# Interface mutants of a minibinder against EpsH

The target is the beta(1,3)galactosyltransferase EpsH from Peptostreptococcus porci.

Target sequence: MIFVILGTQKHQFDRLLKQIDILVEKKVIRDEVFAQIGNSSYTPVNYGFKRFLSKLEFDEIIKKLSLVLTHAGTGSIMTALKYEKIVIAVPRLSKYNEHVDDHQIQIIDQLGDMGVIIPCRELENLEEVYLNSQKDVLKKYVSNRDEMIDDIDKFICDLFSL

Starting binder sequence: GPIEVKNGLLKYVDDKNDEAEAVAKAGEDDMLDKLESIMDQVLDAFDATIMAIAAIPGSYTKDQDKKRKAFRMKLYKQLVAQMIYLILSR

Backbone model:
Amino acid sequence: MIFVILGTQKHQFDRLLKQIDILVEKKVIRDEVFAQIGNSSYTPVNYGFKRFLSKLEFDEIIKKLSLVLTHAGTGSIMTALKYEKIVIAVPRLSKYNEHVDDHQIQIIDQLGDMGVIIPCRELENLEEVYLNSQKDVLKKYVSNRDEMIDDIDKFICDLFSL
Amino acid sequence: GPIEVKNGLLKYVDDKNDEAEAVAKAGEDDMLDKLESIMDQVLDAFDATIMAIAAIPGSYTKDQDKKRKAFRMKLYKQLVAQMIYLILSR
């Protein structure tokens, strides 16, 4: 089963829901799909959905599935990874009125480079990204703690000529 | 002075990383809420430190503020990546 997570944000993500319908109709996605669609206007045709889930409902669904297909919200990604799920993340973009800014692109770039998620930067690539996800294994990561502290130090010194 | 204020932030961030590691190891039901709170505390402390250092010369330009906002986003991404590392390494 594939769980689609759009979160509880006010903005729609109709592009993603429509693309999933296309892939289910084409039989590219053959697994059962269930979506939390939030405030999106588009109503899925080929898969089950609910607008909002209680925390209990959400946690019950995420335990039973093998693949999460989500917007690049930090909370949704961290929750899925807590349950050791494979995550495909699609960024919300401001040009489609899906978010106030494009910060989700930077999130998926960072996490994709770590190998902790499968980024889908361009929605038209979702078919290929999904098919390749059936072969993926999550990789072990390294801490960036020392880099973070060093970067803060250098930034403040540069900003104030210290 | 500015160096002492900066070094206070560096120690604070180091201590918050230790706190985040302990939160992840405990694995309590509120782990994600606590990790998000730690990230917010670090970002707030970063902003407060920049303003405290800027107050010493009494000068803070639009260019410096633009750079602060850009770095704050970089820092947020680093914090998210570190929290995910701790979750997956627990």
């Amino acid at each position: 089963m594939i769980f689609v997570i759009l979160g509880t944000q006010k903005h729609q993500f109709d592009r993603l829901l429509k693309q999933i319908d296309i892939l289910v109709e084409k039989k590219v996605i053959r697994d059962e799909v269930f979506a939390q669609i939030g405030n999106s206007s588009y109503t899925p045709v080929n898969y089950g959905f609910k607008r909002f889930l209680s925390k209990l409902e959400f946690d019950e669904i995420i335990k039973k599935l093998s693949l999460v297909l989500t917007h690049a919200g930090t909370g949704s990604i961290m929750t899925a990874l807590k349950y050791e799920k494979i995550v495909i993340a699609v960024p919300r973009l401001s040009k489609y009125n899906e978010h106030v800014d494009d910060h989700q692109i930077q999130i998926i770039d960072q996490l994709g480079d770590m190998g902790v998620i499968i980024p889908c930067r361009e929605l038209e690539n979702l078919e290929e990204v999904y098919l390749n996800s059936q072969k993926d294994v999550l990789k072990k990561y390294v801490s960036n703690r020392d880099e973070m502290i060093d970067d803060i130090d250098k930034f403040i010194c540069d900003l104030f000529s210290l | 002075g500015p160096i002492e204020v900066k070094n206070g932030l560096l120690k604070y961030v180091d201590d918050k990383n230790d706190e985040a590691e302990a939160v992840a190891k405990a694995g309590e039901d509120d782990m994600l809420d606590k990790l998000e709170s730690i990230m917010d505390q670090v970002l707030d402390a970063f902003d407060a430190t920049i303003m405290a250092i800027a107050a010493i010369p009494g000068s803070y330009t639009k260019d410096q503020d633009k750079k602060r906002k850009a770095f704050r986003m970089k820092l947020y991404k680093q914090l998210v990546a570190q929290m995910i590392y701790l979750i997956l390494s627990r």

All structures and binding effects here are computed rather than measured, and may be mistaken.

## Helix 1 and the helix 3 face

The first mutant is L10->I + L88->Y. Binder L10, in helix 1, rests against target I149, I152 and D153, and binder L88, in helix 3, against target V116 and Y141. With both mutations in place, predicted binding stays about level, and the starting design remains the best so far. I10 keeps the same partners, while Y88 retains only Y141. Both sites appear to tolerate another largely nonpolar side chain, although neither mutation is tested alone.

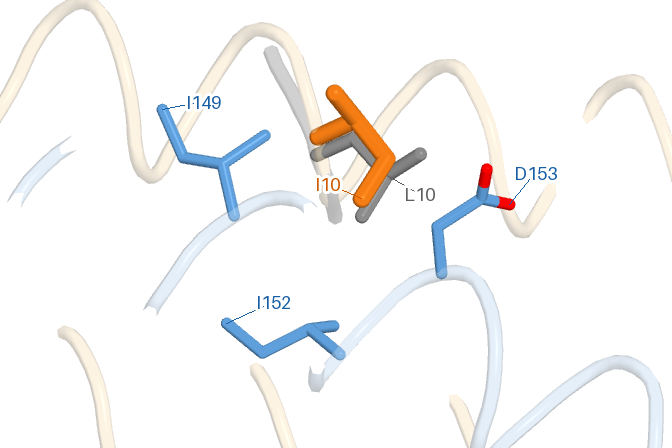
Binder L10->I beside target I149, I152 and D153, with the old side chain in gray, the new one in orange and target residues in blue. Only one of the repeated predictions is pictured each time, with dashes for its possible hydrogen bonds; the text follows the consensus of the predictions, so the two can differ.

M73->Q replaces a helix 3 methionine that only grazes target H103 and Q106. This mutation leaves predicted binding essentially as is, and is not kept. Q73 makes no lasting contact with the target, which suggests that the methionine contributes little.

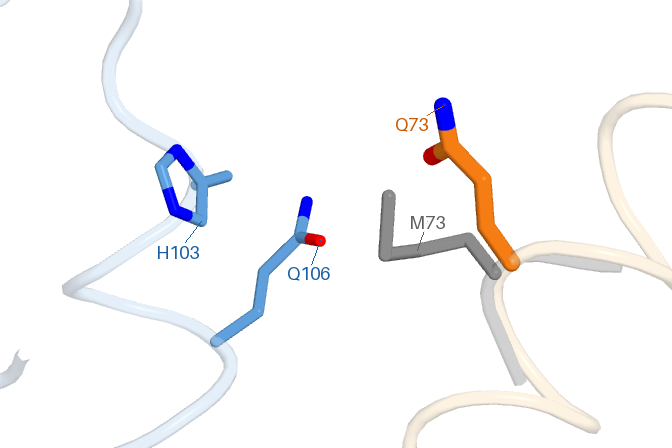
Binder M73->Q near target H103 and Q106.

E36->L + Q78->K alters helices 2 and 3. Binder E36 brushes target G75, while binder Q78 lies against target M148 and hydrogen-bonds to D151 and, through the backbone, to N144. With this pair in place, the target is predicted to be engaged better than by the best design so far, and both mutations are carried forward.

L36 lightly touches target T74 and M78. K78 retains the N144 and M148 contacts and forms salt bridges with target E147 and D151. Elsewhere, binder K74 loses its bridge to D151 and binder E21 gains one to target R145. A lysine between two carboxylates and a leucine beside a methionine are both plausible gains, but their contributions cannot be separated.

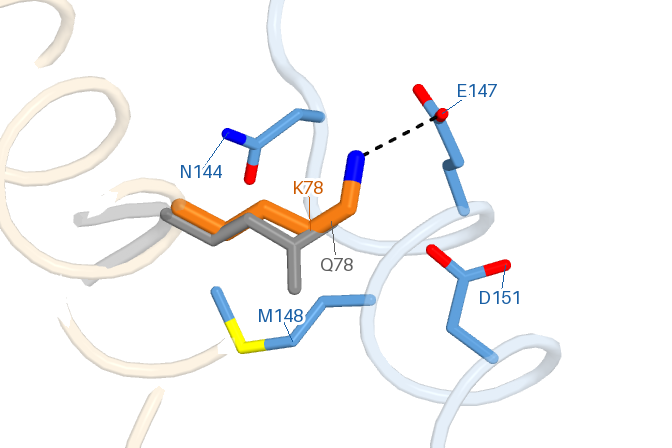
Binder Q78->K with target N144, E147, M148 and D151.

I84->V shortens a helix 3 side chain nestled among target M78, L81, L111 and V116. Carrying it, the binder is expected to attach more firmly, and this mutant becomes the best design so far. V84 gives up M78 but keeps the other partners. The smaller branched side chain may fit this hydrophobic pocket with less crowding, though the contacts alone do not explain the gain.

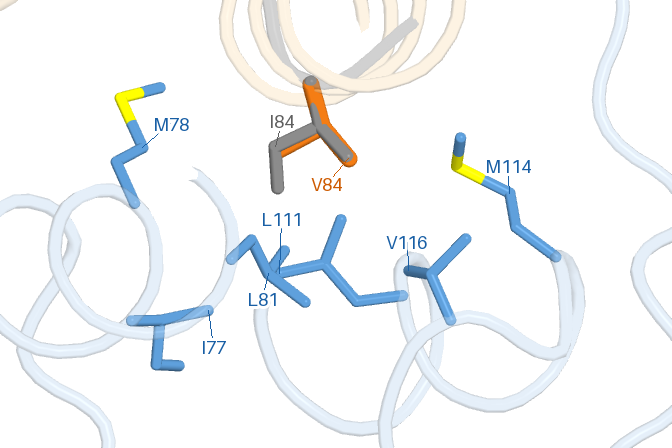
Binder I84->V among target I77, M78, L81, L111, M114 and V116.

Y85->L replaces a helix 3 tyrosine lying along target loop residues Y141, V142 and S143. Binding would probably be severely compromised by this mutation, according to the prediction, so Y85 stays. L85 touches the same residues, but binder K78 loses its backbone hydrogen bond to target N144, and binder Q82 no longer rests on S143. The broad aromatic ring may help seat this stretch of helix against the loop.

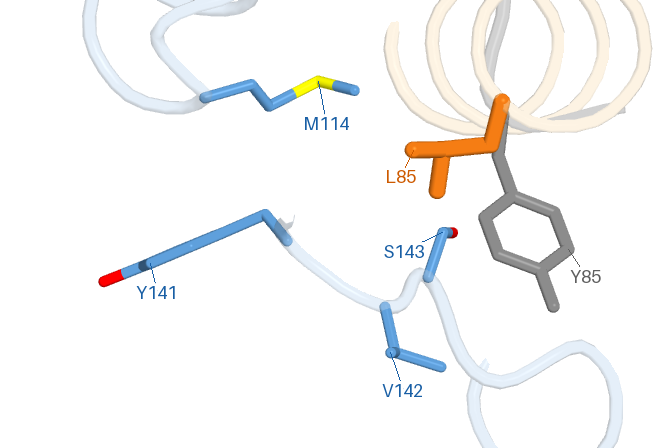
Binder Y85->L with target M114, Y141, V142 and S143.

K77->L changes a helix 3 lysine that leans on target Q106 and hydrogen-bonds to it. The predicted effect on binding, judged against the best design so far, is an improvement, and the mutation is kept. L77 forgoes the hydrogen bond but contacts both Q106 and target I107. The added nonpolar packing probably outweighs a polar bond for which water can compete.

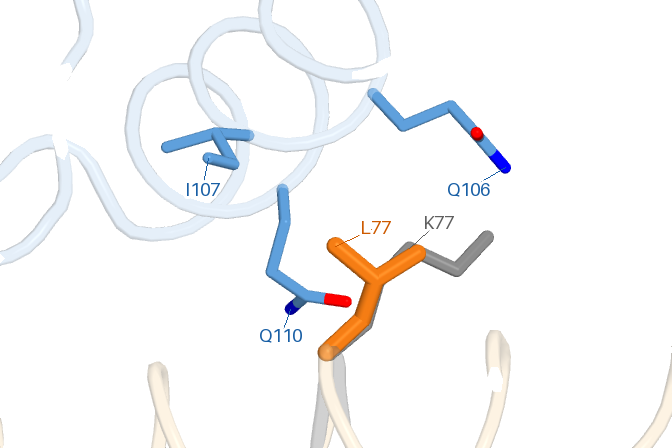
Binder K77->L beside target Q106, I107 and Q110.

## The ends of helix 3 and the target loop

L88->K puts a charge in place of the binder leucine that meets target V116 and Y141. With it in place, predicted binding falls sharply, and L88 is retained. K88 touches target L81 and Y141 but not V116. The earlier tyrosine mutant also loses V116 at no evident cost, so the likelier cause is the penalty for drawing a charged amine out of water into nonpolar surroundings.

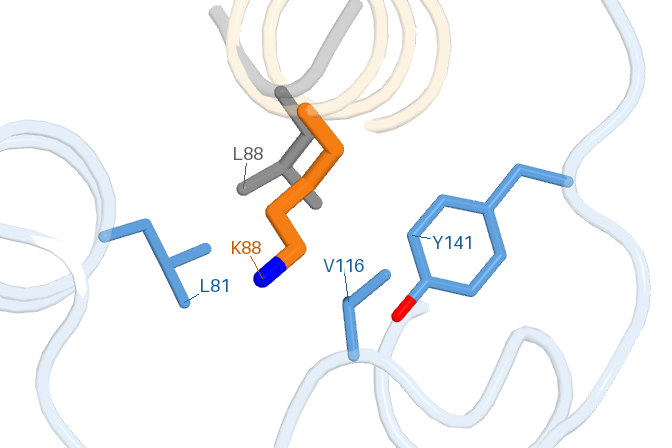
Binder L88->K with target L81, V116 and Y141.

Q64->D, at the other end of helix 3, replaces a glutamine that touches target L159 and hydrogen-bonds to its backbone. The mutation leaves modelled binding much as it is and is not adopted. D64 still touches L159 without the hydrogen bond, and binder Y60 now reaches target F160. The bond may be dispensable, or the new contact may offset its loss.

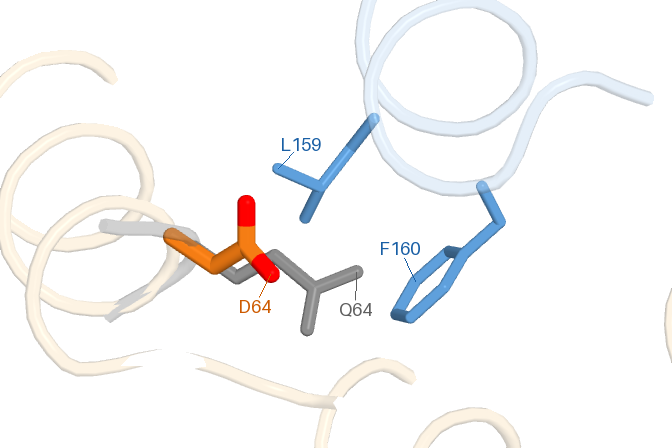
Binder Q64->D near target L159 and F160.

Q82->I removes a helix 3 amide. Binder Q82 sits against target S143, R145 and M148, and hydrogen-bonds to S143 and the backbone of N144. With isoleucine there, the target is predicted to be engaged less well than by the best design so far, so Q82 stays. I82 keeps R145 and M148 but makes neither hydrogen bond, and binder K78 also loses its bond to N144. The target loop seems to need a polar partner here.

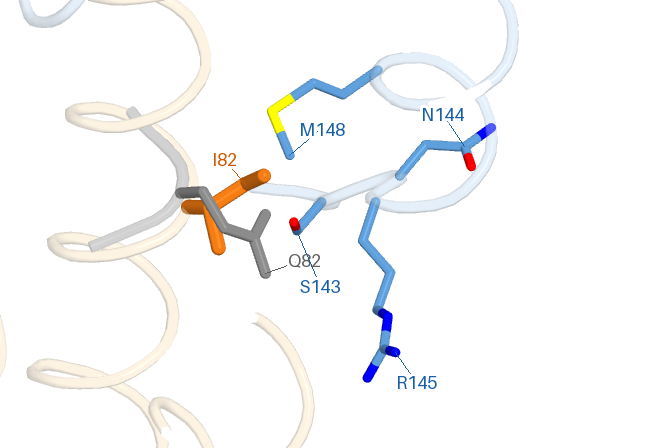
Binder Q82->I with target S143, N144, R145 and M148.

## The surface around target T74 and M78

V80->E introduces an acid where a helix 3 valine contacts target T74 and L111. Carrying it, the binder is expected to attach less firmly, and the mutation is dropped. E80 keeps both partners, reaches target I107 and hydrogen-bonds to T74. These additions probably fail to repay the cost of partly burying a carboxylate beside I107 and L111.

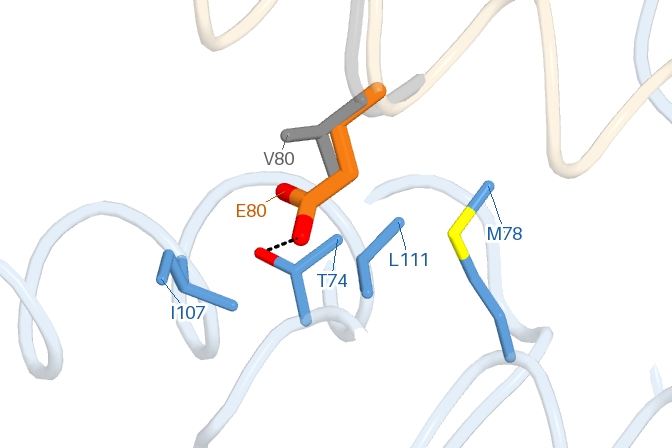
Binder V80->E among target T74, M78, I107 and L111.

Y76->Q replaces a helix 3 tyrosine that hydrogen-bonds to target T74 and lies against target I107. If this mutation were made, binding would be expected to suffer greatly, so Y76 is retained. Q76 holds no stable contact with the target. Although glutamine can form hydrogen bonds, it apparently lacks the reach and flat nonpolar surface that let tyrosine serve both partners.

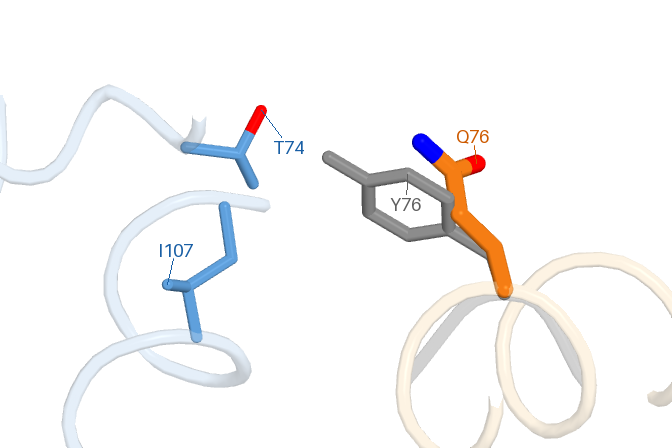
Binder Y76->Q with target T74 and I107.

L32->F enlarges a helix 2 leucine set against target M78, T79 and K82. Relative to the best design so far, the computed effect on binding is a large reduction, and L32 stays. F32 has the same partners, so the contacts do not explain the loss. The rigid ring may simply be too bulky for this site.

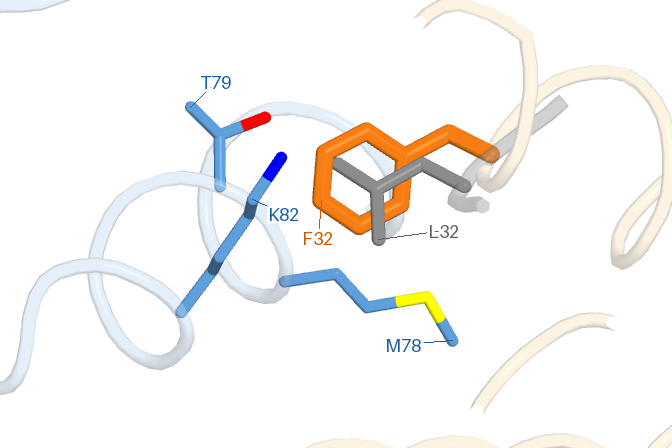
Binder L32->F against target M78, T79 and K82.

## The target's C-terminal helix and adjoining loop

K6->M removes the charge from a helix 1 residue that lies along target D153, I156 and C157 and forms a salt bridge with D153. With methionine in place, predicted binding stays roughly level, and the mutation is not kept. M6 preserves the packing without the bridge, suggesting that a long side chain can suffice here without a charge.

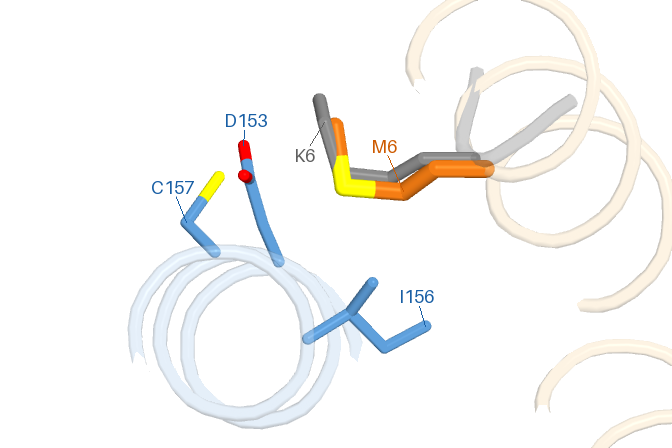
Binder K6->M beside target D153, I156 and C157.

Q82->H + R90->E changes the binder glutamine bonded to target S143 and N144, together with the binder's terminal arginine, which hydrogen-bonds to the backbone of target K82. The pair weakens predicted binding and is set aside. Like I82, H82 keeps target R145 and M148 but loses both hydrogen bonds. E90 loses the arginine's bond and sits near target E84, where like charges may repel. Either mutation, or both, could be responsible.

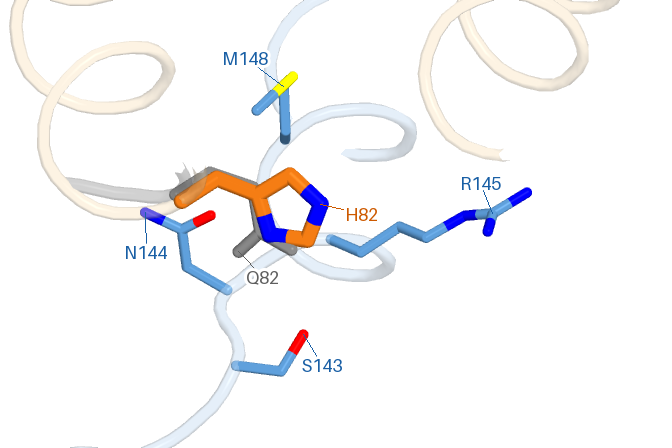
Binder Q82->H with target S143, N144, R145 and M148.

A54->Y puts a large ring in place of a helix 2 alanine touching target F160. In the model, this mutant engages the target about as well as the best design so far, which is therefore unchanged. Y54 still meets F160, while binder I50 and Q64 lose contact with target L159. This edge of the interface seems able to absorb extra bulk without profiting from it.

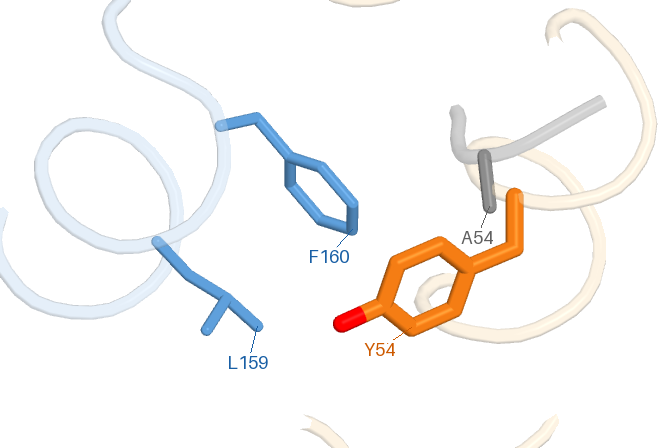
Binder A54->Y near target L159 and F160.

L79->I + Y85->R alters two helix 3 residues, the leucine resting on target M148 and the tyrosine on target Y141, V142 and S143. Carrying both mutations, the binder is predicted to attach far less firmly, and neither is kept. I79 still meets M148, but R85 loses S143, and binder K78 again loses its backbone bond to target N144. The resemblance to Y85->L points to the missing aromatic ring, although a cost from L79->I cannot be excluded.

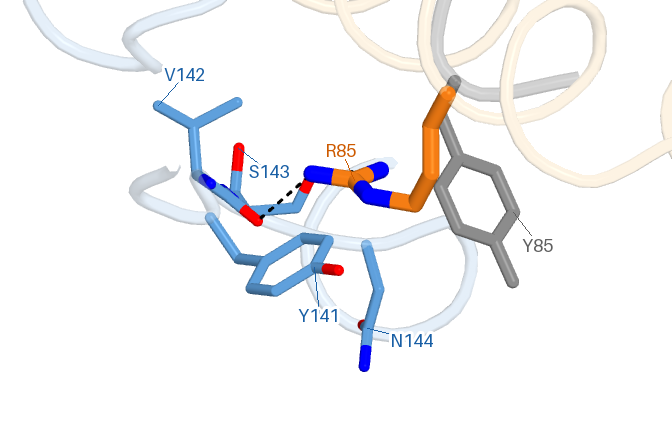
Binder Y85->R along target Y141, V142, S143 and N144.

F46->M replaces a helix 2 phenylalanine that contacts target F155. By prediction, binding would be largely untouched by this mutation, and it is not adopted. M46 has no persistent target contact, which implies that this pairing of aromatic rings adds little.

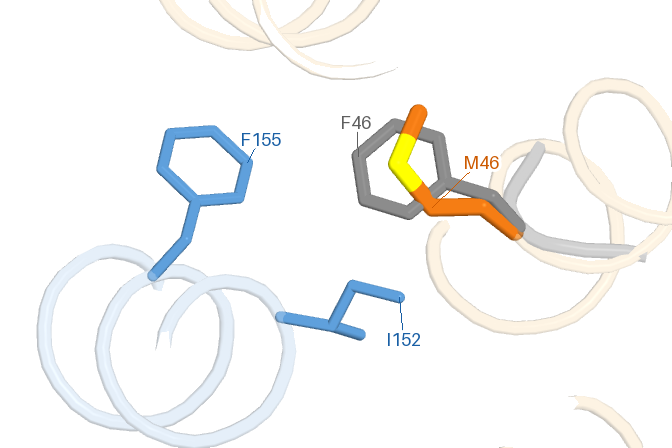
Binder F46->M near target I152 and F155.

## The interface as a whole

The best design overall carries E36->L + K77->L + Q78->K + I84->V. Its predicted binding is far better than that of the starting design, and its interface is modelled with confidence.

Final binder sequence: GPIEVKNGLLKYVDDKNDEAEAVAKAGEDDMLDKLLSIMDQVLDAFDATIMAIAAIPGSYTKDQDKKRKAFRMKLYLKLVAQMVYLILSR

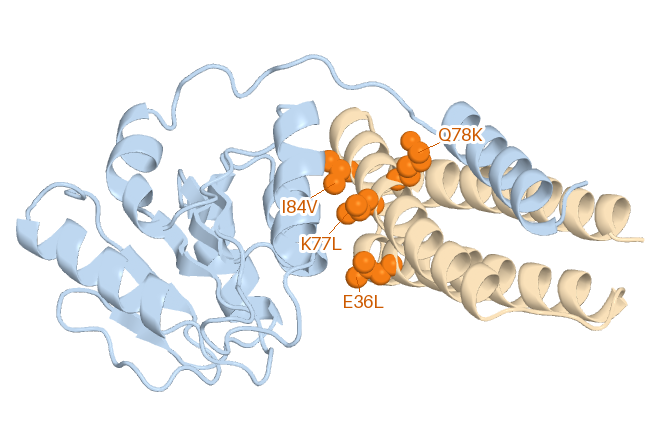
The final complex, with the target in pale blue, the binder in pale orange and the side chains that differ from the start as orange spheres.

The predictions favor a binder whose helix 3 carries much of the interface. They prefer tyrosine at binder position 76, spanning target T74 and I107, and at 85, along the target loop from Y141 to S143. Glutamine at binder position 82 supplies hydrogen bonds to that same loop. Lysine at 78, facing target E147 and D151, and leucine at 36, beside target M78, are favored as a pair.

At the target's nonpolar patches, the predictions favor aliphatic side chains of modest size: leucine at binder positions 32, 77 and 88, and valine at 80 and 84. Binder positions 6, 10, 46, 54, 64 and 73 tolerate the substitutions tried, without gain. The changes to avoid, on these predictions, are an acid at 80, lysine at 88, a bulky ring at 32, loss of the hydrogen bonds at 82, and removal of the aromatic ring at 76 or 85.